The target is the transcription and mRNA export factor SUS1, from Mortierellaceae.

Target sequence: MYRHQLNSGPERHRTAPSMSSLTNDNLRSNLHRELVESGKRDQLVELLRARLIESGWRDDLKAYTKERIQSRETTMSVDEVIKEVGPHARATVPDKVKTELLALVSTFIEDNM

Starting binder sequence: DEEKAEKLIEKYNKLKNKYISFLADGLINVAVTIIATIVIRAIMRGEEEEDEEEEEELLEEAKEKFFEAIDKFLDKIAEKLKQ

Folding the sequences together gives this model.
Amino acid sequence: MYRHQLNSGPERHRTAPSMSSLTNDNLRSNLHRELVESGKRDQLVELLRARLIESGWRDDLKAYTKERIQSRETTMSVDEVIKEVGPHARATVPDKVKTELLALVSTFIEDNM
Amino acid sequence: DEEKAEKLIEKYNKLKNKYISFLADGLINVAVTIIATIVIRAIMRGEEEEDEEEEEELLEEAKEKFFEAIDKFLDKIAEKLKQ
């Protein structure tokens, strides 16, 4: 039935694997499957945690949090502390950690395109 | 048809390179939020060390948020491909 795009043969045209992976639904499914089946999701989570801790970021965050709580005259709830400290925590992520994660994620996407 | 596929791949790669930092930032934000939460909870409880079991549980939940970050990135790419 669907012969346009085919000069000889039963298919409309040969689809390269990279072309089929470029549809948004196909790429989404491929990336989700690869994240689980390759263990990449677990590896990225563990790597990111380890790099943040190794860089001293977590120790610095502890010191900052204690200082913020100590400097307040009122008792803070956990949620209030998270809201106050969160922006600092995000702003102080070392550039080296960001650069390494960017490279890993870029490679992961490219390998599954 | 092969030329169209090559141009689509090239456009996709340019958009990927332009927006990949948003994906990386999203993944970093998930990890930062979890580790900060665990640190803050330990401090508020008066504990010197983070609860490893609690952290492991939150990190397991973070894995689903990695899917969400990928979906947001792909949605951004799809949006820009229409332009």

All structures and binding effects here are model predictions, and experiments could show something different.

## Position 67

The starting binder is our first reference. Its F67, on the second helix, touches target H32, L35, V36 and R41. Is it a worse binder after swapping F to V at position 67?

No, it is predicted to bind better, and this variant becomes the reference. Valine keeps only the R41 contact, while binder M44 picks up target I69. Local contacts don't explain the gain, though a smaller side chain may let the helices settle differently.

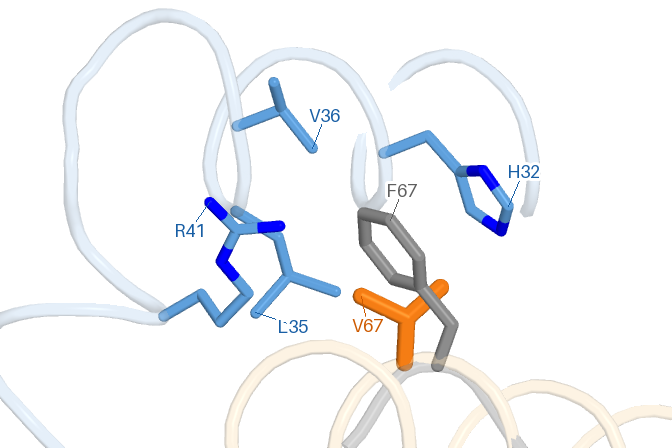
F to V at position 67, with the old side chain gray, the new one orange, and target H32, L35, V36 and R41 blue. Throughout, dashed lines are the polar contacts of just the one model drawn; the description keeps to bonds found in a majority of the models.

## Position 39

On the binder's first helix, V39 rests against target R58, L61 and K62. How would V to M at position 39 change engagement with the target?

Predicted engagement holds steady, so the reference stays. The longer methionine trades R58 for T65, apparently an even exchange.

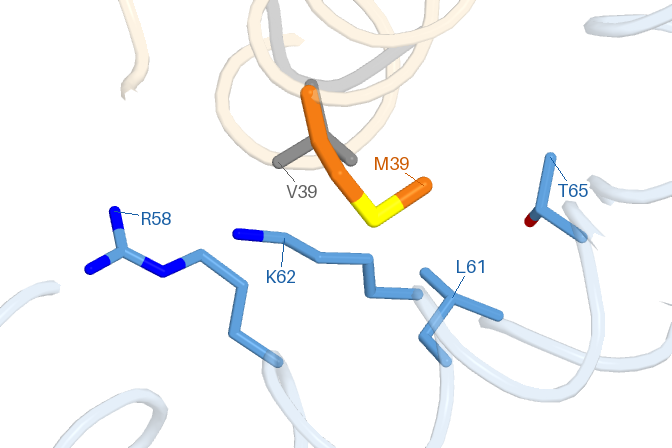
V to M at position 39, with target R58, L61, K62 and T65.

## Position 28

Binder I28 sits among target L48, V93, K98 and L101. What does I to F at position 28 do to recognition of the target?

Recognition suffers in the prediction, and the swap is dropped. Phenylalanine reaches the same residues, so this largely hydrophobic pocket may suit a branched chain better than a broad, rigid ring.

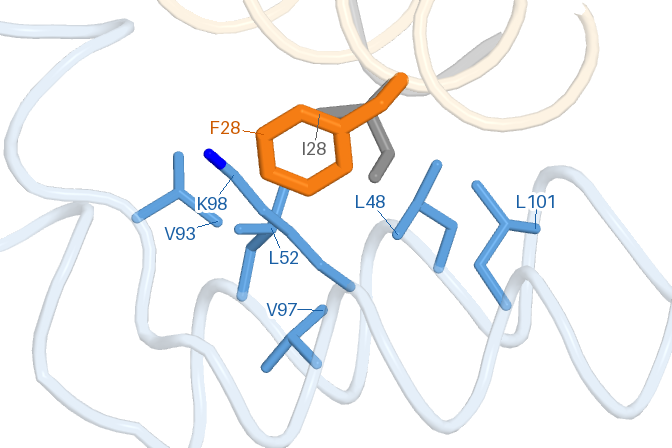
I to F at position 28, with target L48, V93, K98 and L101.

## Position 63

Binder K63 lies against target R41, D42 and V45, forming a salt bridge with D42. What is the expected effect of K to Q at position 63?

Essentially none, and the reference stands. Glutamine keeps those neighbors and hydrogen bonds to D42, suggesting that the positive charge is dispensable.

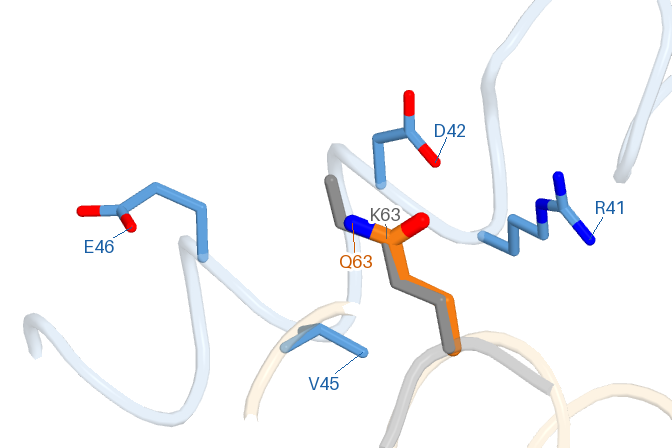
K to Q at position 63, with target R41, D42 and V45.

## Position 21

Binder S21 only grazes target L102. Does S to L at position 21 hurt binding?

No, predicted binding is essentially unchanged, and the swap is not kept. Leucine makes fuller contact with L102, but perhaps lies too near the interface's edge to matter.

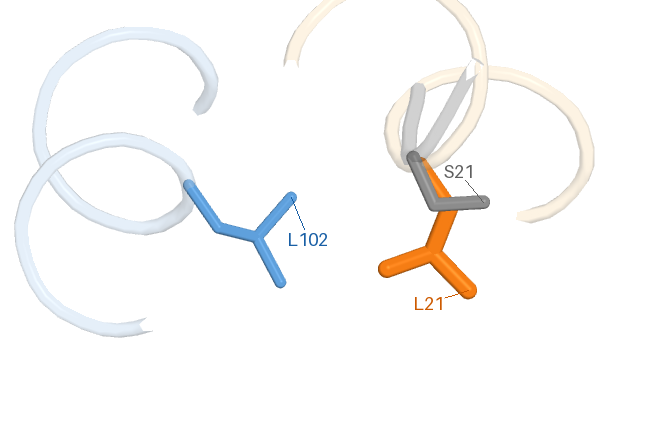
S to L at position 21, with target L102.

## Position 24

Binder A24 also meets target L102. Is the binder worse than the reference after A to L at position 24?

No, it is predicted to bind about as well, so alanine stays. Leucine adds target L101, but binder I20 loses target V105 and S106, which may cancel the benefit.

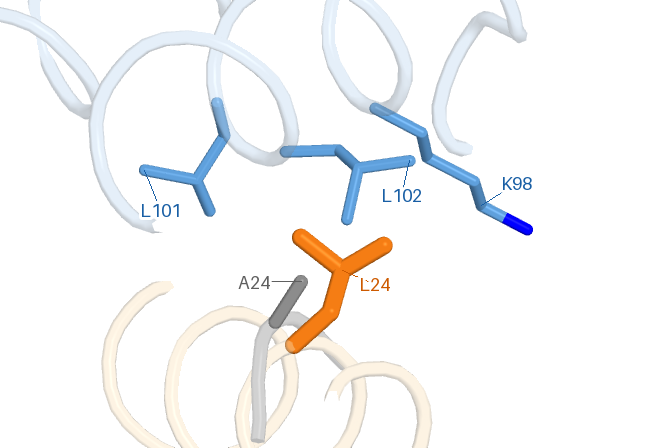
A to L at position 24, with target L101 and L102.

## Positions 36, 40, 67 and 70

Binder A36 skims target W57 and L61, I40 touches V81, I82 and V85, V67 meets R41, and I70 meets L35. How would engagement change with A to Q at position 36, I to V at 40, V to L at 67 and I to L at 70?

Modelled engagement stays level, and nothing carries forward. Binder Q36 and L70 make only glancing contacts, V40 trades target V85 for V78, and L67 adds target V36. These mostly conservative swaps seem to rearrange the packing without improving it.

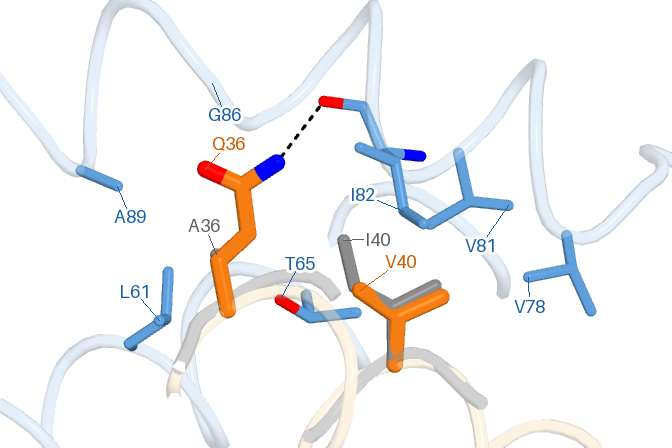
I to V at position 40 and A to Q at 36, with target L61, V78, V81, I82 and A89.

## Position 32

Binder V32 nestles against target W57, A89 and R90. How does V to E at position 32 affect recognition?

Predicted recognition declines, so valine stays. Glutamate loses A89 and forms no salt bridge with R90. It probably pays the cost of partly burying a charge beside W57 without compensation.

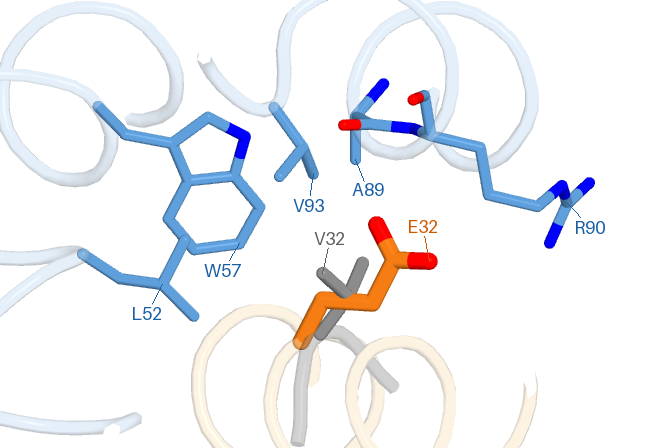
V to E at position 32, with target W57, A89 and R90.

## Positions 9, 16, 44 and 63

Binder I9 touches target A16 and P17, while K16 meets I109 and M113 and pairs with E110. Binder M44 contacts target I69, S77, V78 and V81, and K63 pairs with D42. What should we expect from I to E at position 9, K to R at 16, M to A at 44 and K to L at 63?

Binding is expected to fall sharply, and the variant is discarded. Binder E9 has no steady partner, R16 keeps only target M113, A44 only V78 and V81, and L63 only R41. Lost packing and salt bridges may add up, but no single swap can be blamed.

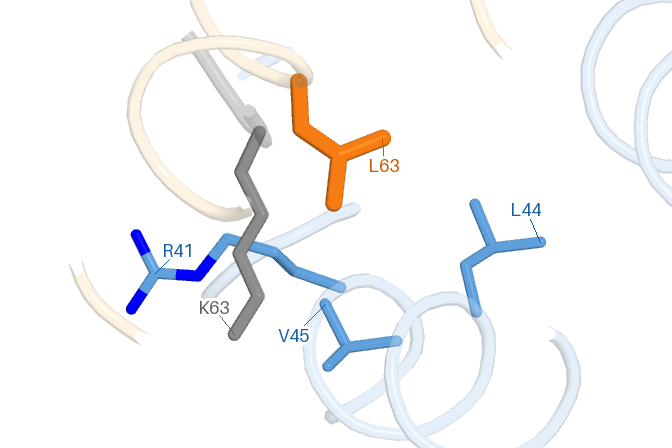
K to L at position 63, with the old binder laid onto the new pose beside target R41, L44 and V45.

## Positions 2, 27, 48 and 64

Binder E2 has no steady target contact. Binder L27 brushes target L48, L101 and V105, while E48 and E64 graze target K62 and R41, respectively. Does it hurt to swap E to M at position 2, L to E at 27, E to M at 48 and E to P at 64?

Yes, predicted binding is far worse, and the reference stands. Binder E27 gains a salt bridge with target R41, while the other new residues lack steady contacts. A charge near hydrophobic surface could be costly, as could a proline within the second helix, but their effects can't be separated.

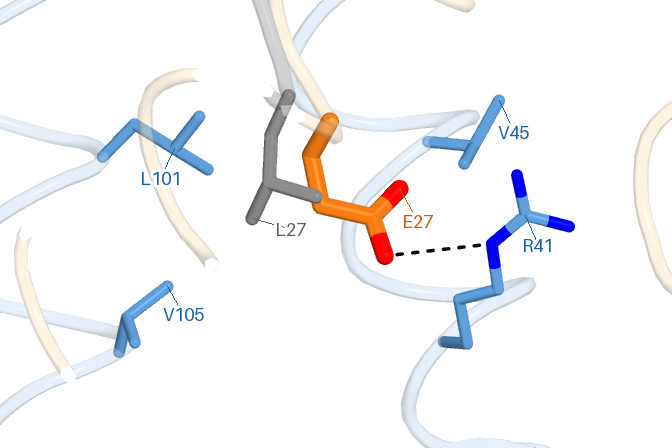
L to E at position 27, with target R41, V45, L101 and V105.

## Position 50

In the binder's loop, E50 forms a salt bridge with target K62. Is the binder worse after E to R at position 50?

No, its predicted binding is comparable, and the swap is set aside. The bridge disappears and arginine sits near target R49, a like charge. Water may screen these charges enough that they count for little.

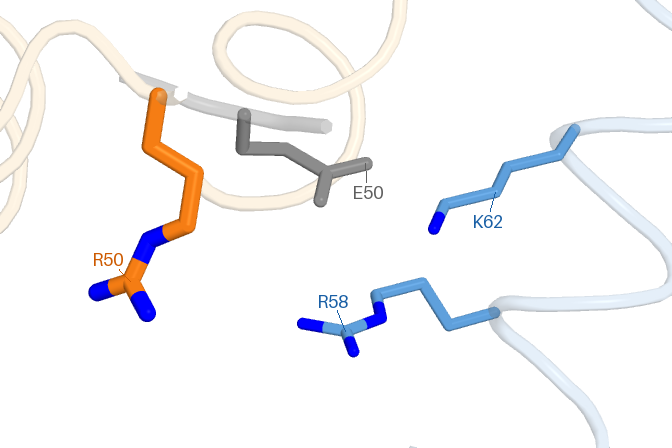
E to R at position 50, with target R58 and K62.

## Positions 1, 8, 16 and 64

Binder D1 has no steady partner, L8 touches target M19 and L22, K16 pairs with E110, and E64 grazes R41. How would engagement respond to D to N at position 1, L to V at 8, K to E at 16 and E to A at 64?

Computed engagement hardly moves, so the reference stays. Binder V8 loses its contacts, E16 faces the like charge of target E110, and the other swaps change little. The E110 salt bridge appears optional, at least in this combination.

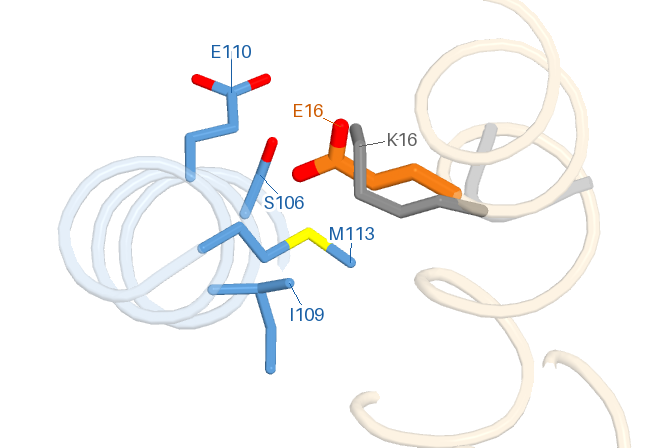
K to E at position 16, with target I109, E110 and M113.

## Positions 40, 44, 63 and 67

Binder I40 and M44 cover a target patch including V78, V81, I82 and V85, while K63 pairs with target D42 and V67 touches R41. What happens to recognition with I to L at position 40, M to L at 44, K to Y at 63 and V to D at 67?

Recognition looks essentially the same in the model, and none is kept. The leucines preserve most of the hydrophobic packing. Binder Y63 hydrogen bonds to target D42, and D67 bonds to target H32 and pairs with R41, so polar groups may be tolerated here because they find partners.

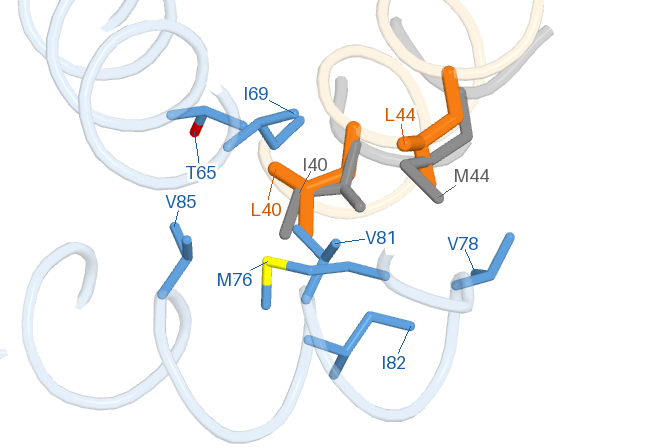
I to L at position 40 and M to L at 44, with target I69, V78, V81, I82 and V85.

## Position 43

Binder I43 lies along target K62, T65 and K66. What is the expected effect of I to E at position 43?

Binding is expected to drop steeply, so isoleucine stays. Glutamate loses K62 and forms a salt bridge with neither lysine. Lysines have long hydrocarbon stems, and the isoleucine probably uses those as a hydrophobic surface.

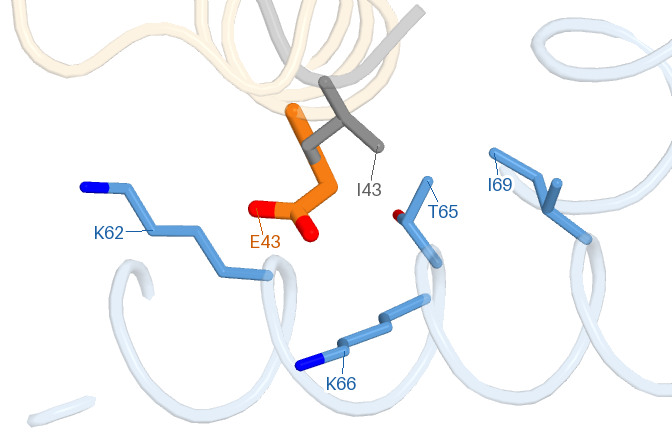
I to E at position 43, with target K62, T65 and K66.

## Position 63 again

The reference still has K63, beside target R41 and V45 and paired with D42. Does K to Y at position 63, on its own, hurt binding?

Yes, predicted binding weakens, and the swap is dropped. Tyrosine leaves D42, lies against target L35, R41, L44 and V45, and hydrogen bonds to the L35 backbone. Both glutamine and the earlier tyrosine kept a bond to D42, so losing that partner may be the cost.

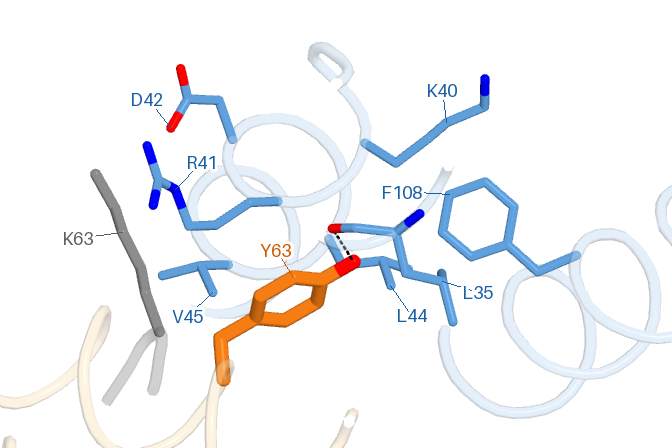
K to Y at position 63, with target L35, R41, D42, L44 and V45.

## Positions 31, 70, 71 and 74

Binder A31 touches target L48, and I70 touches L35. Binder D71 pairs with target R28 and hydrogen bonds to H32, while L74 meets L27, R28 and L31. Is the binder worse after A to M at position 31, I to F at 70, D to M at 71 and L to F at 74?

No, it is predicted to bind better, and becomes the reference. Binder M31 adds target V45, R49 and L52, and F70 adds L44, V105, F108 and I109. Binder M71 gives up its polar bonds to lie against target R28, L31 and H32, while F74 adds M113. Larger hydrophobic side chains probably fill spare room, though the credit belongs to the set.

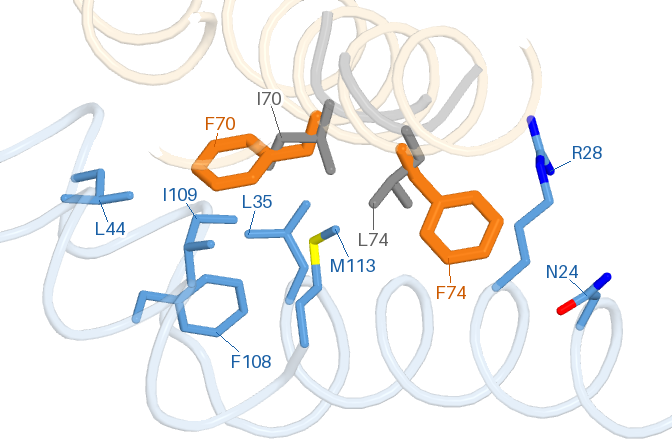
L to F at position 74 and I to F at 70, with target R28, L35, L44, F108, I109 and M113.

## Positions 40, 50, 67 and 74

Binder I40 touches target V81, I82 and V85, and E50 pairs with K62. Binder V67 now meets target L35 and R41, and F74 meets L27, R28, L31 and M113. How would engagement change with I to A at position 40, E to F at 50, V to T at 67 and F to H at 74?

Predicted engagement is little changed, so the reference holds. Binder A40 keeps only target V81, and F50 leans on R58. Binder T67 hydrogen bonds to target R41, and H74 keeps its neighbors while bonding to N24. The new bonds may offset the lost packing.

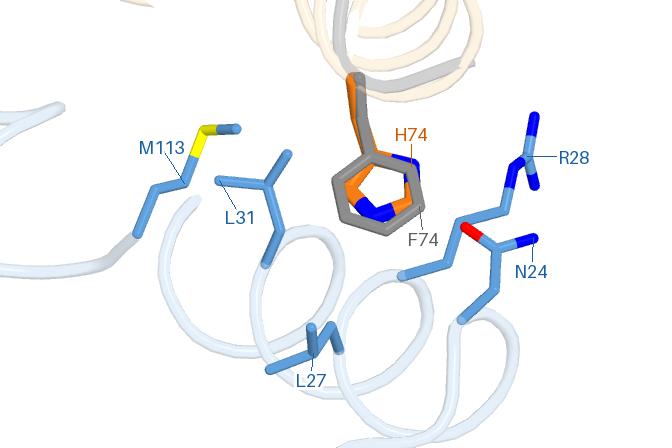
F to H at position 74, with target N24, L27, R28, L31 and M113.

## Positions 28, 40, 63 and 70

Binder I28 occupies the pocket by target L48, I40 covers V81, I82 and V85, K63 pairs with D42, and F70 spans from L35 to I109. How does recognition fare with I to Y at position 28, I to Y at 40, K to A at 63 and F to L at 70?

It suffers badly in the prediction, and the variant is discarded. The binder shifts on the target. Its Y28 loses target L48, and Y40 moves toward I69 and bonds to the M76 backbone. Binder A63 loses target D42, while L70 keeps only L35 and V105. The earlier ring at 28 makes that swap a suspect, but all may contribute.

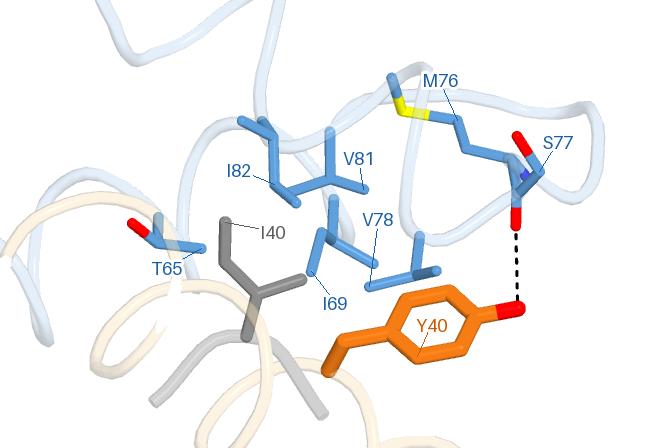
I to Y at position 40, with target I69, M76, S77, V78 and V81.

## What the predictions favor

The best design carries V67, M31, F70, M71 and F74. It is predicted to bind better than the start, with a confidently modelled interface.

Final binder sequence: DEEKAEKLIEKYNKLKNKYISFLADGLINVMVTIIATIVIRAIMRGEEEEDEEEEEELLEEAKEKFVEAFMKFFDKIAEKLKQ

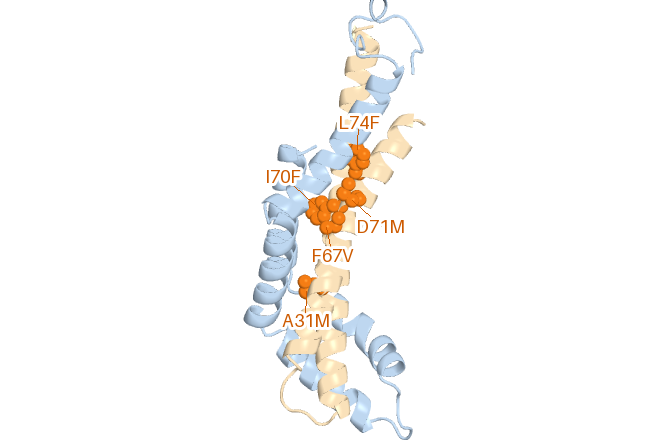
The final complex, with the target pale blue, the binder pale orange and the changed side chains as orange spheres.

The predictions favor hydrophobic packing along both binder helices. On the first, the clearest cases are I28 in the pocket by target L48 and L101, V32 against target W57, and I43 along target K62 and K66. Branched aliphatic side chains suit all three, so avoid rings at 28 and glutamate at 32 or 43, even with positive charges nearby. Binder positions 39, 40 and 44 accept some variety in nonpolar side chains.

Larger hydrophobic residues at binder positions 31, 70, 71 and 74 are favored as a group, reaching target L52, F108, L31 and M113, respectively. Valine is preferred to phenylalanine at binder position 67, and 63 does best with a side chain that can bond to target D42. The salt bridges from binder positions 16 and 50 look negotiable, and extra bulk at 21 or 24 brings no predicted gain.